The target is a bacterial endonuclease: METEDCKGYIYILTTKDNNVLYIGSTVDLKRRLRQHKNGHTIFTHKYHLSKLVWYQEFASISNARIREKQMKKWNRQWKINIINKLNPHWTDLDL

The starting antibody Fv, numbered sequentially along each chain: VH: QVQLQQPGAELVKPGASVKLSCKASGYTFTKYNMHWVKQRPGHGLEWIGEIALLLDAANYNEKIQKKATLTADKSSSTAFMQLSSLTSEDSAVYYCARQEGLDGMDVWGAGTTVTVSS VL: DILLTQSPAILSVSPGERVSFSCRASQSVDDLLHWYQQRTNGSPRLLIKYASELASGIPSRFSGSGSGTDFTLSINSVESEDIANYYCQQSLSVTDTFGSGTKLEIK

Co-folded model of the target and the binder:
């Protein structure tokens, strides 16, 4: 479990209008984003959460999951802050 | 092997502008944001701003007079900070440092010493 | 913006002693607080990230603790090469901020 295959990512998706924020984690960011776009994730498909506005790589998926759980408890303004810091125009990063 | 290379010194006249460079090597340039930090002699570290290299977007410290404009050249993996309307209070060491997301700034340049003298 | 207050400004200790550095934030930053060492004429060096995680290559005598507004950096047995300034920094807000620093002196 200590190989490079154990790297993880946290990401934030939003709607076209930036109204809803979804935080997820994964070991393979590009594959997970394709799953969201193809409707394999019921929640994000139902609410049209397809615009990637933020992500970060972690050395282990375990660390990414801990950070994901932490960030899901943040108020909306804190999530907006980290997005604005790195992506102030909320451009789709489209990996 | 991960390095941020900065020129050692710049001597400039009051009222002039200077463009400081920070050349990155040994990593994927656009994966990290580039920060710029000022340190006057005998003083602490002052955050100037950052540029998100993937998006060419910059944020600046709103608590200080804006003197800096941050840019980057992705083809040469080089970040730039232009300082304008220089005064003696701008004499300082200027560091670049990289950061990914919420992490700390893990790699720093050696700093460029800017001396503003009449 | 979030103000980071470091105390004391100067710590003077003997080799082998335990020393602690304080950083207080004006608002909660969760654990998004990082610690740096800067030796004379050197660049800052990341010591601790996320309040308590040792950065790569940092000796185990360094440790960090805290969450929210009150944070501590500790050196459990000070060595002469630890003579430096120590800074805290938060990465939660749009404007990053550094503390004013604490200078460590060895008697």
């Amino acid at each position: 479990m200590e190989t490079e295959d154990c790297k993880g990512y946290i990401y934030i998706l939003t709607t076209k209008d930036n109204n809803v924020l979804y935080i997820g984690s994964t070991v393979d960011l590009k594959r997970r984003l394709r799953q969201h776009k193809n409707g394999h994730t019921i929640f994000t498909h139902k609410y049209h959460l397809s615009k990637l506005v933020w992500y970060q790589e972690f050395a282990s998926i375990s660390n990414a999951r801990i950070r994901e759980k932490q960030m899901k408890k943040w108020n909306r303004q804190w999530k907006i802050n980290i997005i604005n810091k790195l992506n102030p125009h909320w451009t789709d990063l489209d990996l | 092997q991960v390095q941020l290379q900065q020129p050692g010194a710049e001597l400039v006249k009051p009222g002039a502008s200077v463009k400081l460079s920070c050349k990155a090597s040994g990593y994927t340039f656009t994966k990290y944001n580039m920060h710029w930090v000022k340190q006057r002699p005998g003083h602490g570290l002052e955050w100037i701003g950052e540029i998100a290299l993937l998006l060419d977007a910059a944020n600046y410290n709103e608590k200080i007079q804006k003197k800096a404009t941050l840019t980057a050249d992705k083809s040469s993996s080089t970040a730039f900070m232009q300082l304008s309307s220089l005064t003696s209070e701008d004499s300082a060491v200027y560091y670049c440092a990289r950061q990914e997301g919420l992490d700390g700034m893990d790699v720093w340049g050696a700093g460029t010493t800017v001396t503003v003298s009449s | 913006d979030i103000l980071l207050t470091q105390s004391p400004a100067i710590l003077s200790v003997s080799p082998g002693e335990r020393v602690s550095f304080s950083c207080r934030a004006s608002q909660s930053v969760d654990d998004l607080l990082h610690w740096y060492q800067q030796r004379t004429n050197g660049s800052p060096r990341l010591l601790i990230k996320y309040a308590s995680e040792l950065a790569s290559g940092i000796p185990s005598r360094f440790s960090g603790s805290g969450s929210g507004t009150d944070f501590t950096l500790s050196i459990n047995s000070v060595e002469s090469e630890d003579i430096a300034n120590y800074y805290c920094q938060q990465s939660l807000s749009v404007t990053d901020t550094f503390g004013s620093g604490t200078k460590l002196e060895i008697k």

Every structure and every effect on binding described here is a computed prediction, and none has been measured.

## Candidate 1: heavy E100Q

Carrying heavy E100Q, the antibody is probably a stronger binder than the starting design. The glutamate in CDR-H3 hydrogen-bonds to the backbone of target E57, but sits close to that residue's own negative charge. Glutamine keeps the hydrogen bond and the packing against target Q56, so the gain likely comes from relieving the repulsion. This becomes the working design.

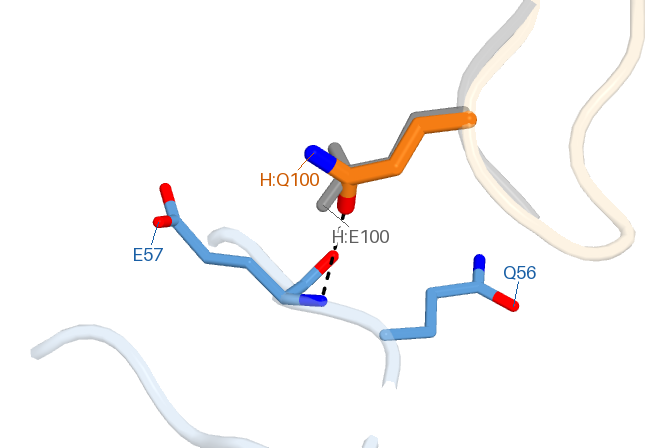
Heavy E100Q beside target Q56 and E57, with the old side chain gray, the new one orange and target residues blue. Here and below, any dashes link polar atoms that lie close in one sampled model; some don't hold up in repeat predictions, and the text doesn't count them.

## Candidate 2: light L92F

Light L92F is predicted to weaken affinity. Leucine and phenylalanine both pack against target W78 from CDR-L3, so the larger ring finds no new partner. Elsewhere, heavy E50 gains packing on target K85 and heavy K31 loses it on target E57. The ring may fit less comfortably, though the contacts do not settle this. Leucine stays.

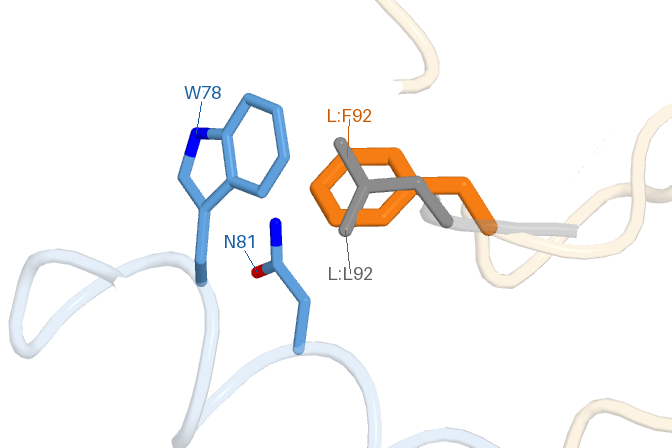
Light L92F with target W78 and N81.

## Candidate 3: light D96Y

The light D96Y edit seems to hurt modelled binding. The aspartate in CDR-L3 forms a salt bridge with target K85, whereas tyrosine only lies against the lysine, and heavy N59 loses its hydrogen bond to the K85 backbone. Packing appears a poor substitute for charge pairing here, and the aspartate is kept.

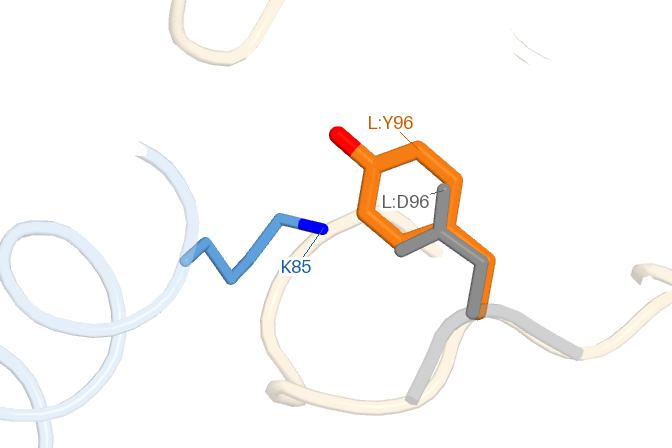
Light D96Y with target K85.

## Candidate 4: heavy A52F with light D30N, S91Y and L92F

With heavy A52F and light D30N, S91Y and L92F, predicted binding comes out far weaker than for the working design. Heavy F52 and light F92 reach only the partners their predecessors had, target L86 and W78. Light Y91 gains packing on target K85, but light N30 lacks the aspartate's hydrogen bonds to target Q70 and W74, and several surrounding contacts disappear. Three new rings may crowd the interface, although only L92F has been shown unfavorable alone. All four are dropped.

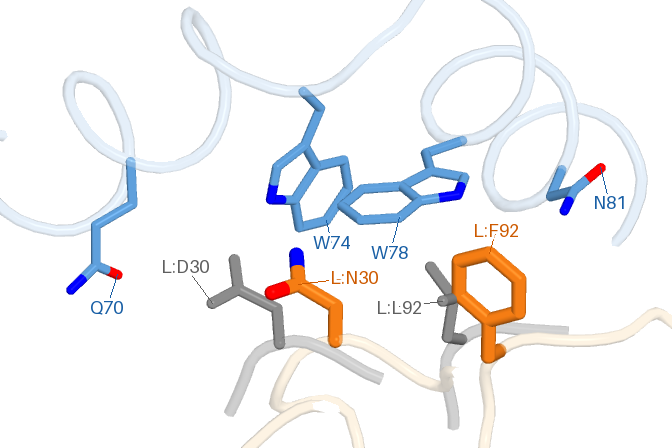
Light D30N and L92F with target Q70, W74, W78 and N81.

## Candidate 5: heavy D103G

Set against the working design, heavy D103G is inferior in computed binding. This CDR-H3 aspartate only grazes target Q56, and glycine makes no steady contact. The larger changes lie elsewhere, with heavy A57, heavy N59 and light D30 all losing contacts. Perhaps the side chain helps hold a loop shape that flexible glycine cannot. The aspartate remains.

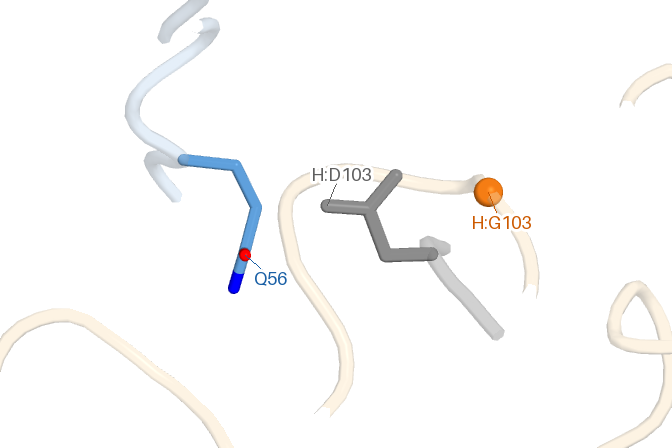
Heavy D103G with target Q56.

## Candidate 6: light D30S

Light D30S likely favors complex formation. The CDR-L1 aspartate hydrogen-bonds to target Q70 and W74 and packs on Q70 and target W78, while serine retains only the W78 contact. The contacts therefore do not explain the gain. One possibility is that a small neutral group costs less to bury beside tryptophans than a carboxylate does. S30 joins Q100 in the working design.

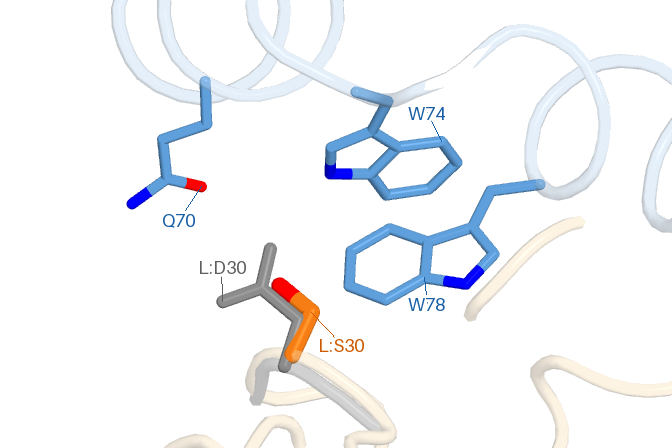
Light D30S with target Q70, W74 and W78.

## Candidate 7: heavy L53P

With heavy L53P, the antibody is probably a weaker binder than the working design. Neither residue at this CDR-H2 position steadily touches the target. However, heavy N59 and Q100 lose hydrogen bonds to the backbone of target N84 and E57, respectively. Proline may shift the loop unfavorably in this sequence context, and the edit is set aside.

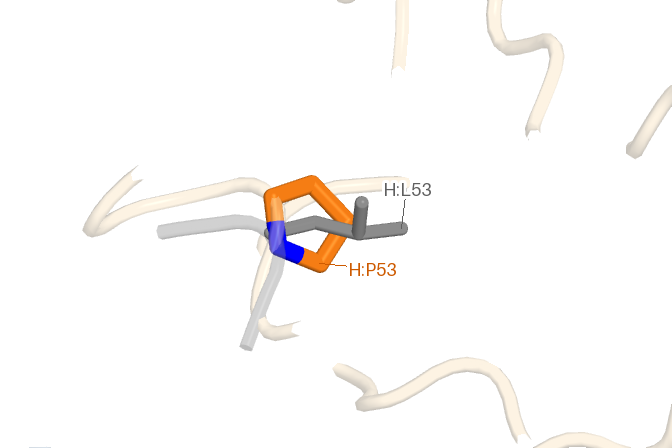
Heavy L53P, with no target residue near enough to draw.

## Candidate 8: light S91N

Light S91N leaves predicted affinity about as it is. Both side chains in CDR-L3 just brush target K85. The backbone of light S93 gains a hydrogen bond to K85, while heavy N59 loses its bonds to the backbone of target N84 and K85, so gains and losses may cancel. The working design is unchanged.

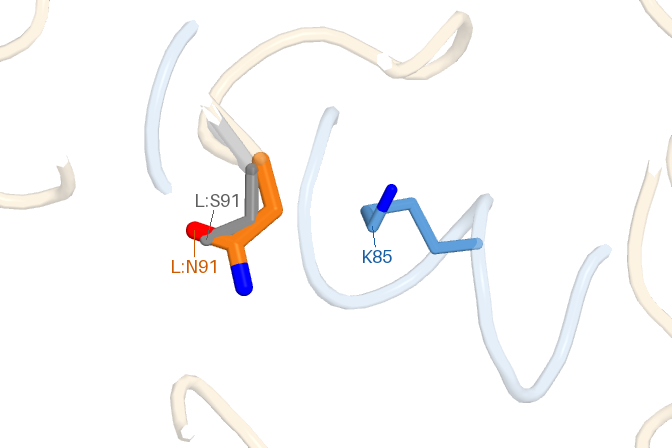
Light S91N with target K85.

## Candidate 9: heavy G101I with light S30T, Y50G and L92Y

Together, heavy G101I and light S30T, Y50G and L92Y seem to hurt modelled binding badly. Heavy I101 reaches target I82, K85 and L86, but its neighbor L102 loses I82. Light Y92 gains a hydrogen bond to target N81 and gives up target W74, while light T30 stays on target W78. In CDR-L2, Y50G removes both a hydrogen bond to target Q56 and packing on target R67. That loss is a plausible cause, though it is not isolated. None is kept.

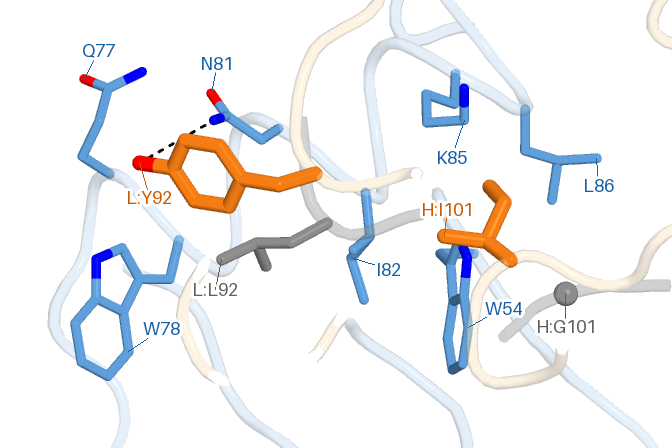
Light L92Y and heavy G101I with target residues including W54, W78, N81, I82, K85 and L86.

## Candidate 10: light D31E

With light D31E, computed binding comes out weaker than for the working design. The CDR-L1 aspartate forms a salt bridge with target R67. Glutamate has the same charge but rests on target Q70 instead, leaving light E53 to pair with the arginine. Side-chain length apparently matters as well as charge, and D31 stays.

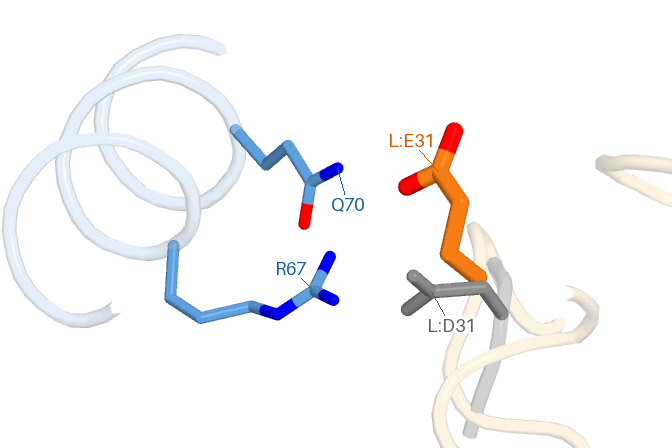
Light D31E with target R67 and Q70.

## Candidate 11: light A55M

The light A55M variant is essentially indistinguishable from the working design in predicted binding. Neither alanine nor methionine makes steady contact from this part of CDR-L2, so the extra hydrophobic surface presumably has nothing to bind. The edit is not carried forward.

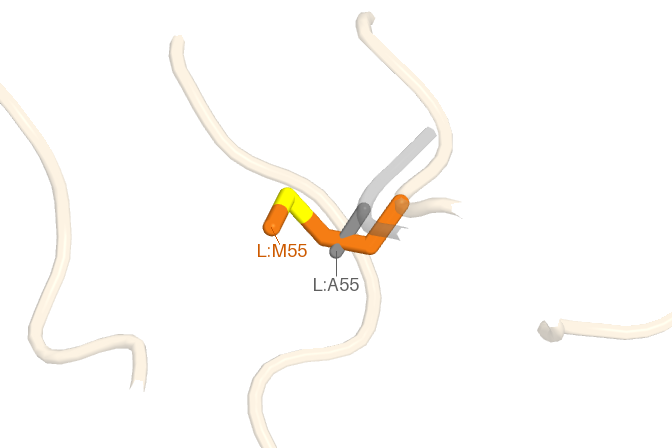
Light A55M, with no target residue within drawing range.

## Candidate 12: heavy L53P, D56G and Q99A with light S91N

Heavy L53P, D56G and Q99A with light S91N likely favor complex formation. None of the three heavy positions steadily touches the target before or after, while light N91 now hydrogen-bonds to target K85 through its backbone. CDR-H2 seems to resettle: heavy E50 gives up its salt bridge with K85, and both it and heavy A57 pack on target L86.

Alone, L53P was unfavorable and S91N neutral. The nearby glycine might let the loop accommodate proline, but no single edit can be credited. All four enter the working design.

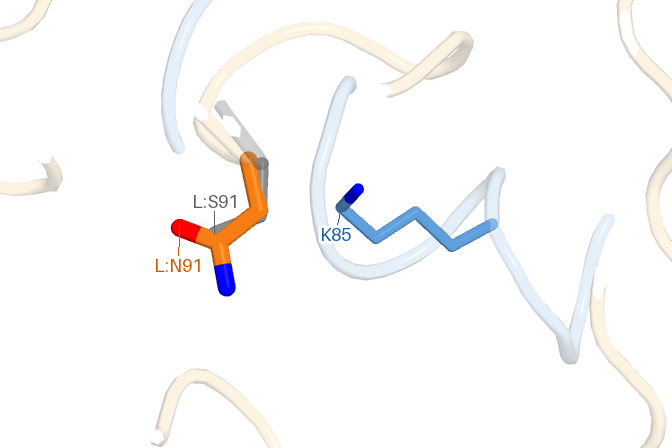
Light S91N with target K85.

## Candidate 13: heavy L54D and L102H with light D31L and Y50V

Carrying heavy L54D and L102H and light D31L and Y50V, the antibody is probably a far weaker binder. It can no longer be placed reliably on the target, so only the old contacts are informative. Heavy L54 hardly meets target Y55, but heavy L102 packs on target W54 and I82, a hydrophobic setting less suited to histidine. Light D31 and Y50 both engage target R67 and hydrogen-bond to target Q70 and Q56, respectively, which leucine and valine side chains cannot do. The losses plausibly add up, and the set is discarded.

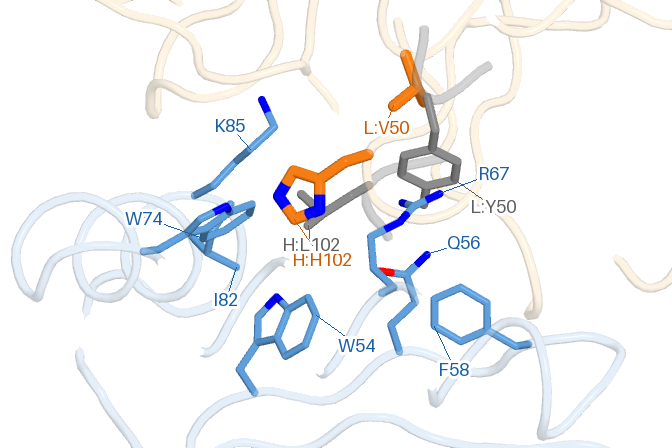
Heavy L102H and light Y50V with target residues including W54, Q56, R67 and I82.

## Candidate 14: light S28R

Light S28R is expected to leave affinity roughly unchanged. Serine and arginine both lie against target W78 from CDR-L1. Arginine can interact favorably with an aromatic ring, but no benefit shows here and it finds no acidic partner. Serine stays.

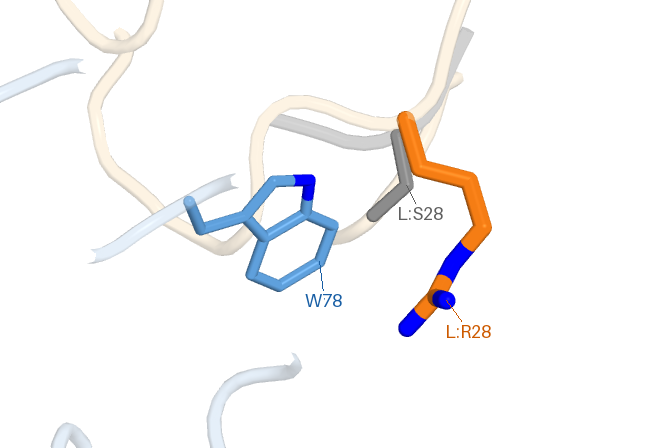
Light S28R with target W78.

## Candidate 15: heavy K31P with light S30I, Y50R and L92V

The combination of heavy K31P and light S30I, Y50R and L92V seems to hurt predicted binding severely. Proline removes the salt bridge from CDR-H1 to target E57. Light I30 packs on target W74 but lacks the hydrogen bond serine now makes there, and light V92 trades W74 for a backbone bond to target N81. Light R50 loses the tyrosine's bond to target Q56 and puts positive charge beside target R67. The electrostatic changes look costly, though the blame cannot be divided. None is retained.

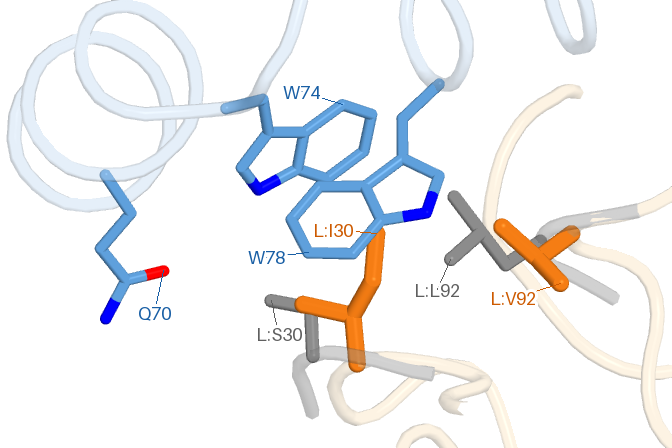
Light L92V and S30I with target Q70, W74 and W78.

## Candidate 16: heavy D103N

With heavy D103N, modelled binding comes out about equal to the working design. Aspartate here hydrogen-bonds to target Q56, and asparagine does the same. Taken with the glycine result, this suggests that a short polar side chain matters more than its charge. D103 is retained.

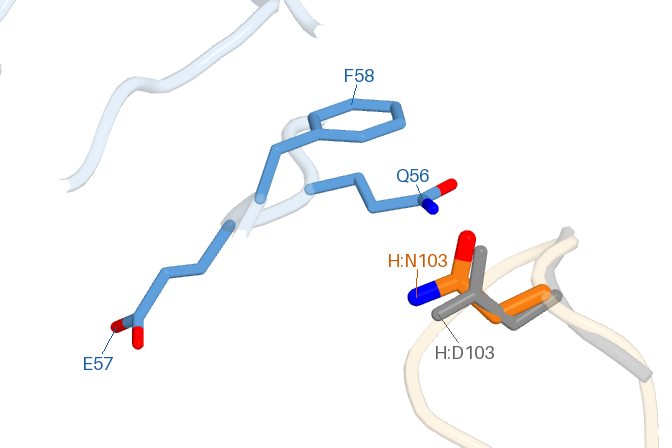
Heavy D103N with target Q56, E57 and F58.

## Candidate 17: light S28V

Compared with the working design, light S28V shows no clear difference in computed binding. Valine packs on target W78 just as serine and arginine do, so the position appears tolerant. Heavy Q100 regains a hydrogen bond to the backbone of target E57 without evident benefit. The edit is not adopted.

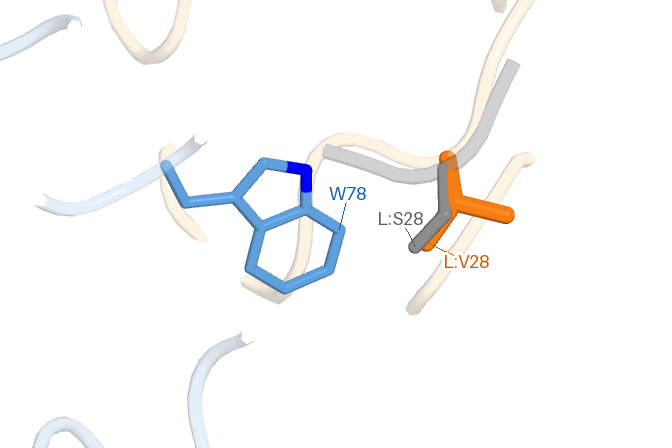
Light S28V with target W78.

## The final design

The best design overall is candidate 12, which carries heavy L53P, D56G, Q99A and E100Q and light D30S and S91N. It has a confidently modelled interface and is predicted to bind far better than the starting design.

Its sequence is: VH: QVQLQQPGAELVKPGASVKLSCKASGYTFTKYNMHWVKQRPGHGLEWIGEIAPLLGAANYNEKIQKKATLTADKSSSTAFMQLSSLTSEDSAVYYCARAQGLDGMDVWGAGTTVTVSS VL: DILLTQSPAILSVSPGERVSFSCRASQSVSDLLHWYQQRTNGSPRLLIKYASELASGIPSRFSGSGSGTDFTLSINSVESEDIANYYCQQNLSVTDTFGSGTKLEIK

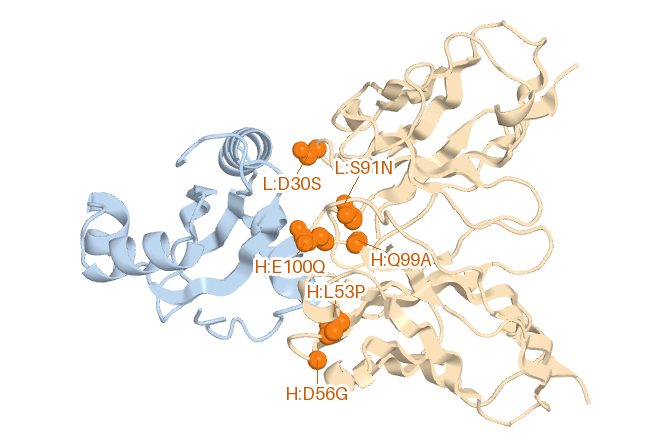
The whole final complex, with the target pale blue, the antibody pale orange and side chains that differ from the start as orange spheres.

## What this target wants

The predictions favor aspartates at light 31 and 96, paired with target R67 and K85. Near target Q56 and E57, they favor neutral glutamine at heavy 100 and a short hydrogen-bonding residue at heavy 103. Against target W74 and W78, they prefer serine to aspartate at light 30 and leucine to phenylalanine at light 92.

Light Y50 on target Q56 and R67, heavy L102 on target W54 and I82, and heavy K31 on target E57 also look worth keeping, although each was changed only in combination. Heavy CDR-H2 covers target L86, and its P53 and G56 are best taken together with heavy A99 and light N91. Light 28 and 55 tolerate the substitutions tried.

The predictions argue against like charges beside target E57 or R67, aromatic replacements at light 92 or 96, a longer acid at light 31, and glycine at heavy 103.